# A nanobody against a lasso peptide chaperone

Our starting design is a 123-residue nanobody modelled against the β-strands of a PqqD family chaperone from lasso peptide biosynthesis in Paenibacillaceae.

The target: MSHSLEFPNRLFTQADGNLVSDMNGEKVMLSIQSGKYYNLGEIGGRIWELIASPLSVGQITDILVNEYEVDPAECSQEVERFIQALSKEQLVRSMDALPE

The starting nanobody: QVQLQESGGGLVQAGGSLRLSCTTSGLIDNIIFDSWFRQAPGEEREFVGAIMVSDGRTDYADSVKGRFTISRDNAKNTFYLQMNSLKTEDTAVYYCAALHIPGFGGLELEEYWGQGTQVTVSS

The predicted pose of the binder on its target:
């Protein structure tokens, strides 16, 4: 299995060039570059909102665990899978955390 | 049950303008995007632009940005593609499309398509 997120300090943020609609608490996206449509759903839509600012998988996971009654280990795996899917579709940009 | 009908295609000289219309009939409660695509002979269908039904935001492929404008008339269930400064490269069959996306993430799409209208741009 690919572990493209093996750098835990890697940050992810929204790529440009997408139209996003909110439909009753779910988000639906159109990629202008590819012409493809995506239903992010409710939780995926929340992740999308969070990465309006650059965040790591760990930071996203911490926020969701506090907002939902979910197991942290399971949540971390689902966040990582979702971010990997977005990366595969070129819907997110990645960057390294700034040096301290 | 849902039908889209394009109109307004034809022959136009380079530098000219043309407006396409797409009229929707039937009941569509959850249309998210109204879109335009085009296909030149022997090529894959290319995205042109879209309008978000809920708030009217638009975006376009780079090849037409600044020259083409999409608008919608909710009262007539019709959306439009205004094409200005046309180039011979814009020659294609133009299709309108409406997208209904059920509430599950991933690859499930319900697309409705028109039959296409020919736009020919001569030099």
């Amino acid at each position: 299995m690919s572990h493209s997120l093996e750098f835990p300090n890697r940050l992810f943020t929204q790529a440009d060039g997408n139209l996003v609609s909110d439909m009753n608490g779910e988000k639906v996206m159109l990629s202008i570059q590819s012409g493809k449509y995506y239903n992010l759903g409710e939780i995926g839509g929340r992740i999308w909102e969070l990465i309006a600012s650059p965040l790591s998988v760990g930071q996203i996971t911490d926020i969701l665990v506090n907002e939902y009654e979910v197991d942290p280990a399971e949540c971390s795996q689902e966040v990582e899978r979702f971010i990997q899917a977005l990366s595969k579709e070129q819907l997110v940009r990645s960057m390294d955390a700034l040096p301290e | 049950q849902v039908q889209l009908q394009e109109s307004g295609g034809g022959l136009v000289q380079a530098g000219g303008s043309l407006r396409l219309s797409c009229t929707t009939s039937g009941l569509i409660d959850n249309i998210i995007f109204d879109s335009w695509f085009r296909q030149a002979p022997g090529e894959e269908r290319e995205f042109v632009g879209a309008i978000m039904v809920s708030d009217g935001r638009t975006d376009y492929a780079d090849s037409v940005k600044g020259r083409f404008t999409i608008s919608r008339d909710n009262a007539k269930n019709t959306f439009y593609l205004q094409m200005n400064s046309l180039k011979t490269e814009d020659t294609a069959v133009y299709y309108c499309a409406a997208l209904h996306i059920p509430g599950f993430g991933g690859l499930e799409l319900e697309e409705y398509w028109g039959q296409g209208t020919q736009v020919t741009v001569s030099s």

Numbering runs sequentially along each chain, without an antibody scheme. All structures here are computed, and each effect on binding reflects a model's assessment of the interface rather than a measurement.

Look first at CDR1. The binder's F33 lies against target L19, M29, L30 and Y37, and its I32 against target M23 and V28. Framework F47 covers target L30, I32 and G35. In CDR2, M52 meets target L19, V20 and S21, while R57 hydrogen-bonds to the backbone of target V20. Target Y37 also hydrogen-bonds with binder S35 and touches L99, I101 and L109 of CDR3.

All mutations are in the binder. Each variant is made from the current lead, the best design so far, and compared with it.

## CDR3 around target Y37

We begin with L99N, which underperforms in silico. Leucine rests against target Y37, while the asparagine variant cannot be placed reliably. A small polar amide is probably a poor substitute for hydrocarbon beside that aromatic ring.

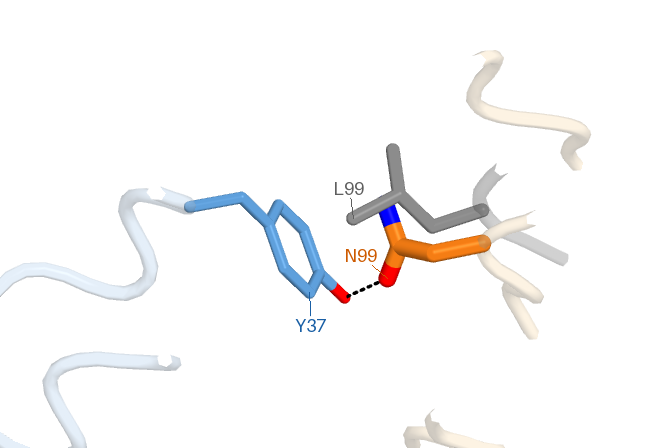
L99N beside target Y37, with the old side chain gray, the new one orange and target residues blue, as in all close-ups. The close-ups each come from a single predicted structure, whose polar contacts are dashed; a bond that most other predictions lack is treated as absent in the text.

G106D with E111D ranks about level with the current lead and is not kept. G106 grazes target N39, and D106 finds no lasting partner. Either acid at 111 only brushes target Y37. Binder I101 picks up target M23, with no evident benefit overall.

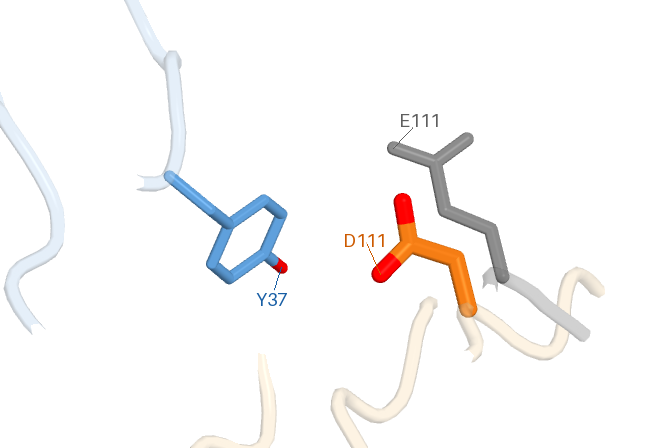
E111D next to target Y37.

With L99H, predicted affinity decreases. The leucine's contact with target Y37 gives way to an uncertain pose. Histidine offers a ring, but a polar one, so both substitutions suggest that this spot prefers a nonpolar side chain.

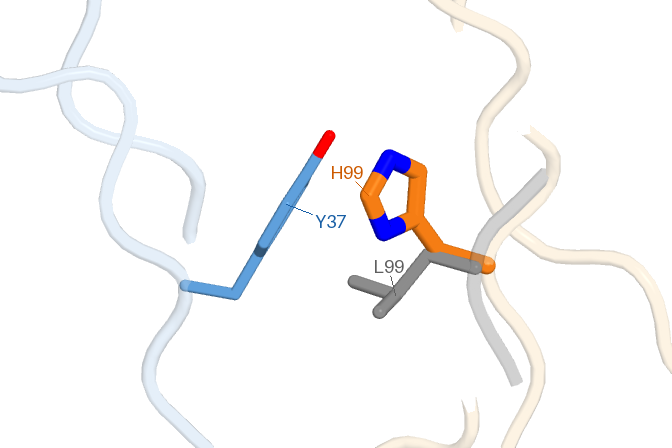
L99H near target Y37, with the variant laid onto the earlier design's pose.

## The flanks of CDR2 and CDR3

T58Y leaves the ranking essentially unchanged, so threonine stays. It only skims target L19, and the model settles on no clear pose with tyrosine. This position may be too peripheral for extra bulk to matter.

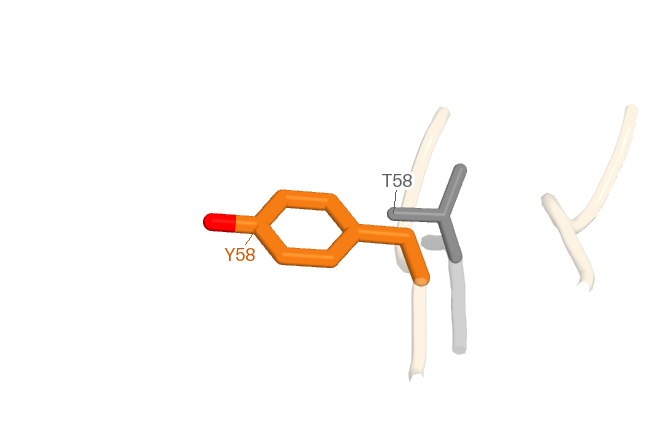
T58Y, with no target residue close enough to be drawn.

G106S comes out roughly even in the prediction and is set aside. Glycine's contact with target N39 is marginal, and the serine variant's placement is uncertain. Neither replacement gives us reason to think 106 contributes much.

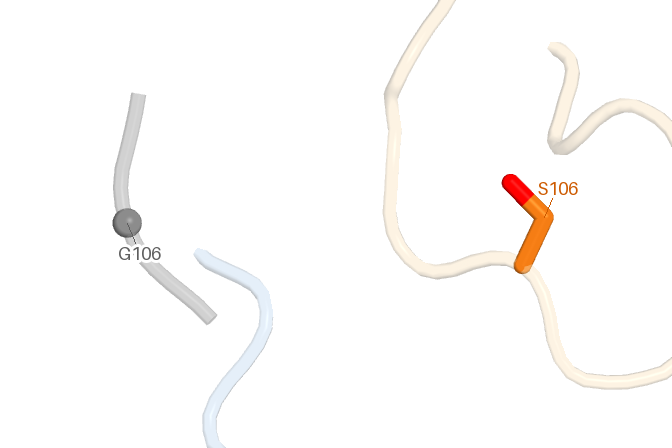
G106S laid onto the earlier design's pose, with no target residue near enough to draw.

Together, D59S and L109I rank lower. In the current lead, D59 lies against target L19 and I32, and L109 against target Y37; the variant has no dependable pose. Shortening one side chain or moving the branch of the other could loosen the fit, but we cannot tell which matters.

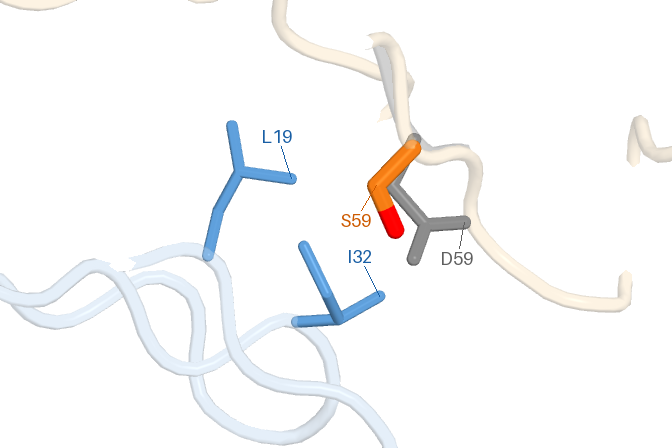
D59S beside target L19 and I32.

The pair D59Y and G105L is less likely to bind, by the model. Tyrosine might crowd the space D59 occupies by target L19 and I32. G105 has no regular target contact, though leucine could restrict its loop. With the new pose unresolved, either explanation remains possible.

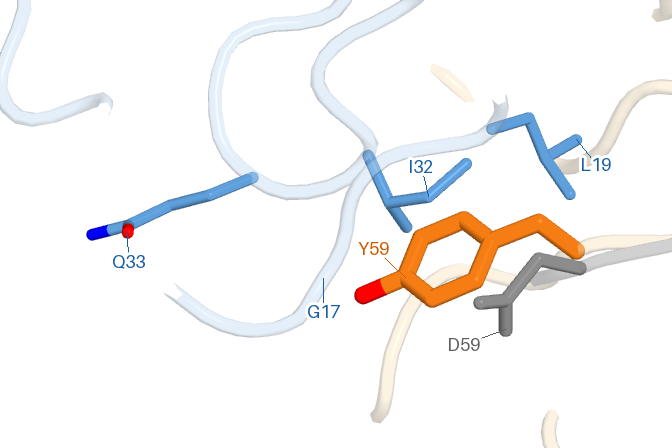
D59Y laid onto the earlier design's pose, near target G17, L19, I32 and Q33.

## CDR3 and CDR1 along the target's strands

I101N with G105D outperforms the current lead in silico and replaces it. Where isoleucine touched target V28 and Y37, asparagine lies against target M23. Position 105 makes no consistent contact before or after. The loop may be settling differently, but the contacts do not clearly explain the gain, and neither mutation can take sole credit.

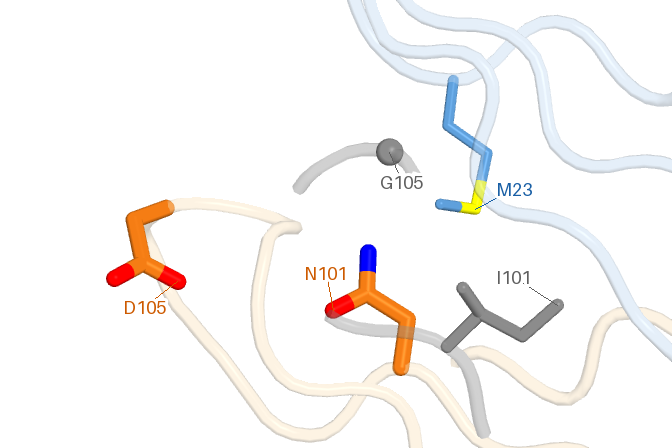
I101N and G105D with target M23, the old binder laid onto the new pose.

F33M comes out far behind in the prediction. Phenylalanine fills a largely hydrophobic patch formed by target L19, M29, L30 and Y37, and the methionine variant cannot be positioned with confidence. Methionine is nonpolar too, which suggests that the broad, rigid ring matters.

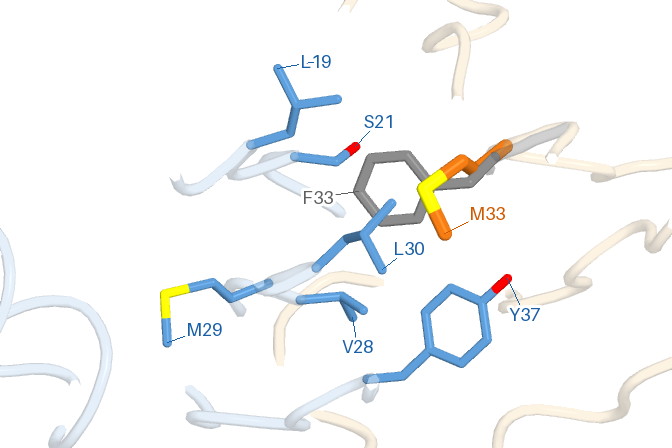
F33M laid onto the earlier design's pose, among target L19, S21, V28, M29, L30 and Y37.

Under F33I, predicted affinity decreases sharply. We have no trustworthy pose to compare with the ring's contacts. Isoleucine is shorter and branches near the backbone, so it probably cannot span the patch from target L19 to Y37.

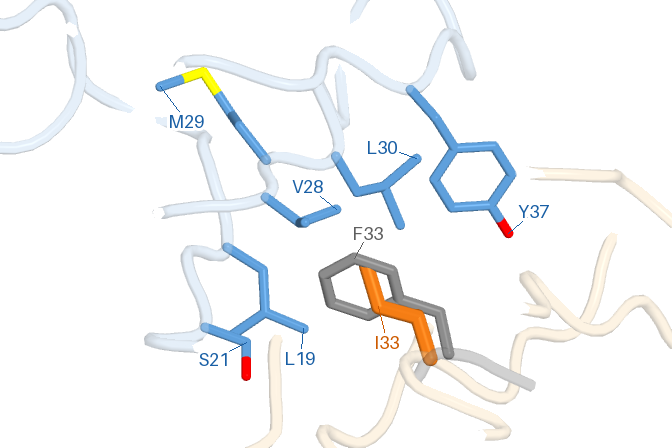
F33I facing target L19, S21, V28, M29, L30 and Y37.

N101D combined with L109N ranks lower. In the current lead, N101 touches target M23, and L109 now sits against target V28 and N39. The variant's pose is uncertain. A new negative charge or the loss of leucine's nonpolar surface could each be responsible.

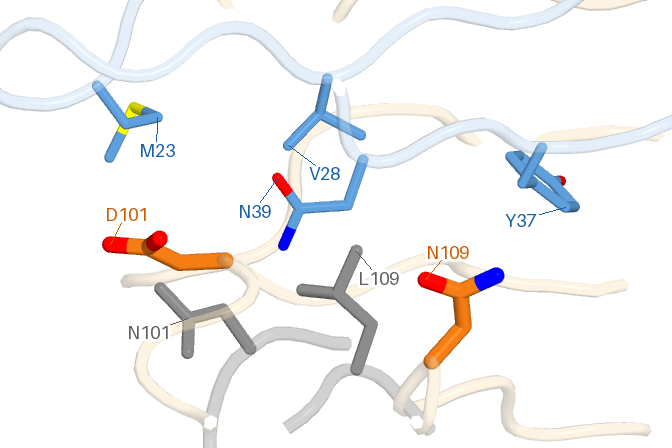
L109N and N101D near target M23, V28, Y37 and N39.

F33V underperforms by a wide margin in silico, and its placement is unresolved. Valine is smaller still than isoleucine and would presumably leave much of the surface around target L19, M29, L30 and Y37 uncovered.

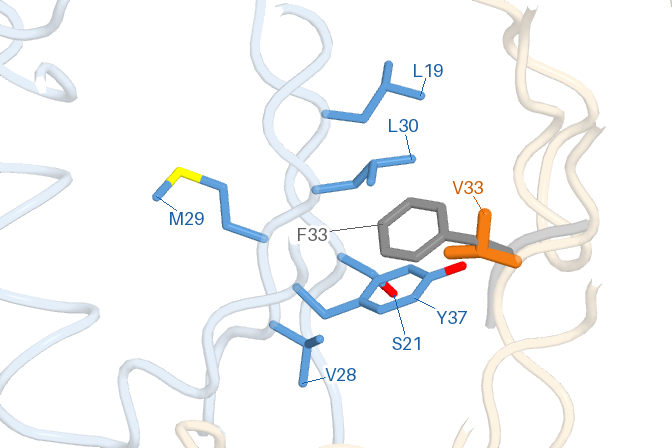
F33V laid onto the earlier design's pose, opposite target L19, S21, V28, M29, L30 and Y37.

## Around target S21 and E26

M52E with L107N is more likely to bind, by the model, and becomes the current lead. Methionine lay against target V20 and S21; glutamate meets target L19 and S21 and hydrogen-bonds to that serine. L107 grazed target E26, and N107 lightly touches both E26 and N39. A carboxylate suits a serine hydroxyl, so the new bond is a plausible cause, though neither mutation is tested alone.

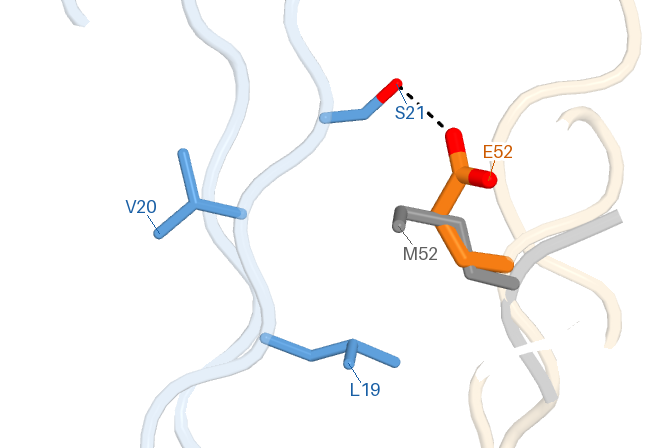
M52E beside target L19, V20 and S21.

With N101R, predicted affinity increases, and we carry the arginine forward. Asparagine rested against target M23, whereas arginine forms a salt bridge with target E26. This single mutation suggests that a long, positive side chain suits the site. In hindsight, the same acid may have repelled D101, although that variant also changed position 109.

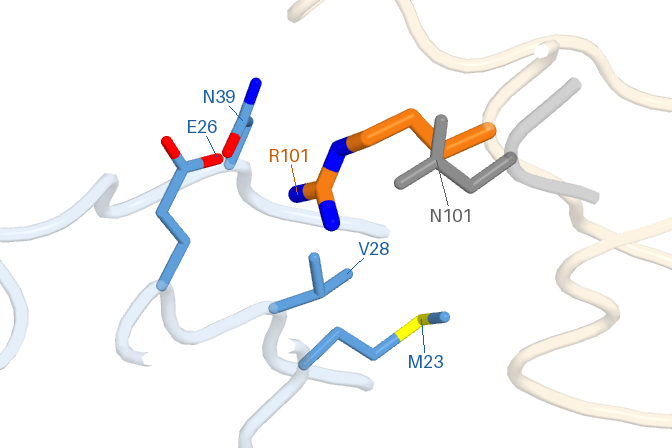
N101R with target M23, E26, V28 and N39.

## The CDR1 patch and the CDR3 loop

F33M, now made in this updated background, ranks far lower. Here phenylalanine contacts target L19, S21, V28, L30 and Y37. Methionine keeps most of those neighbours, exchanging V28 for V20. So touching similar residues is not enough: a flexible chain probably fills the space less snugly than a flat ring.

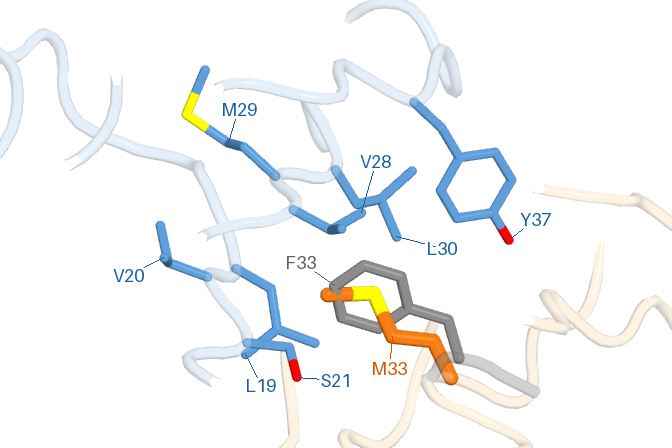
F33M among target L19, V20, S21, V28, M29, L30 and Y37.

P102K comes out ahead in the prediction and is kept. Neither proline nor lysine holds a stable contact with the target. Next door, however, R101 gains a hydrogen bond to the backbone of target E26, while binder I32 loses touch with target M23. The effect looks indirect: removing proline's constraint may let the loop position its arginine better.

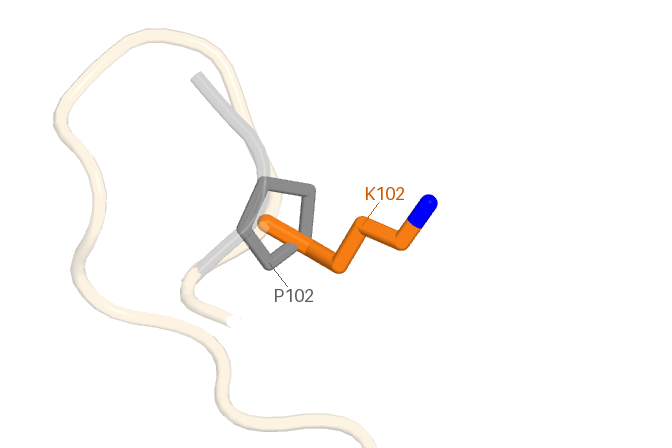
P102K, with no target residue within drawing range.

## The whole interface

That variant is the overall best. It carries M52E, I101R (by way of asparagine), P102K, G105D and L107N. It ranks far higher than the start in the prediction, although the model is only moderately confident of its interface.

The final nanobody: QVQLQESGGGLVQAGGSLRLSCTTSGLIDNIIFDSWFRQAPGEEREFVGAIEVSDGRTDYADSVKGRFTISRDNAKNTFYLQMNSLKTEDTAVYYCAALHRKGFDGNELEEYWGQGTQVTVSS

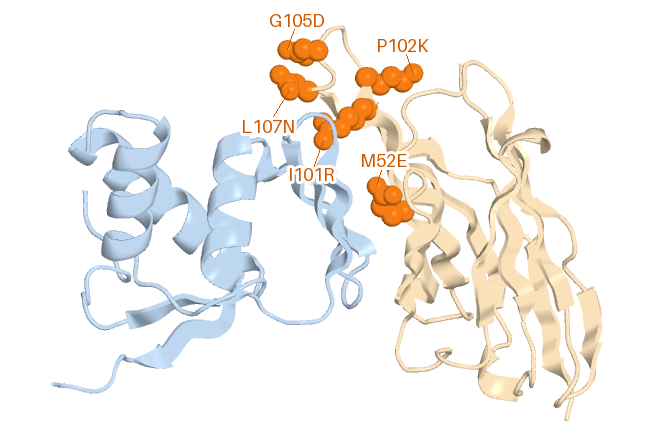
The final complex, with the target pale blue, the binder pale orange and side chains that differ from the start as orange spheres.

So what does this target want? The predictions favor a hydrophobic core with matched polar partners around it. Keep phenylalanine at binder 33, finally seated against target L19, S21, V28 and L30, and leucine at 99 against target Y37. Binder I32, F37 and F47 add nonpolar contacts, and R57 bonds to the backbone of target V20, though none of these was varied.

Around that core, the clearest preference is for arginine at 101, paired with target E26. The model also favors lysine over proline at 102, perhaps for loop freedom. Glutamate at 52 bonds to target S21, and the backbone of N107 to target N39, but their support comes as a pair, just as D105 is supported only alongside I101N.

The predictions argue most strongly against swapping the F33 ring for methionine, isoleucine or valine, and also against polar residues at 99. Changing D59 or L109 looks risky, on the evidence of double mutations only, while the changes tried at 58, 106 and 111 offer no predicted gain.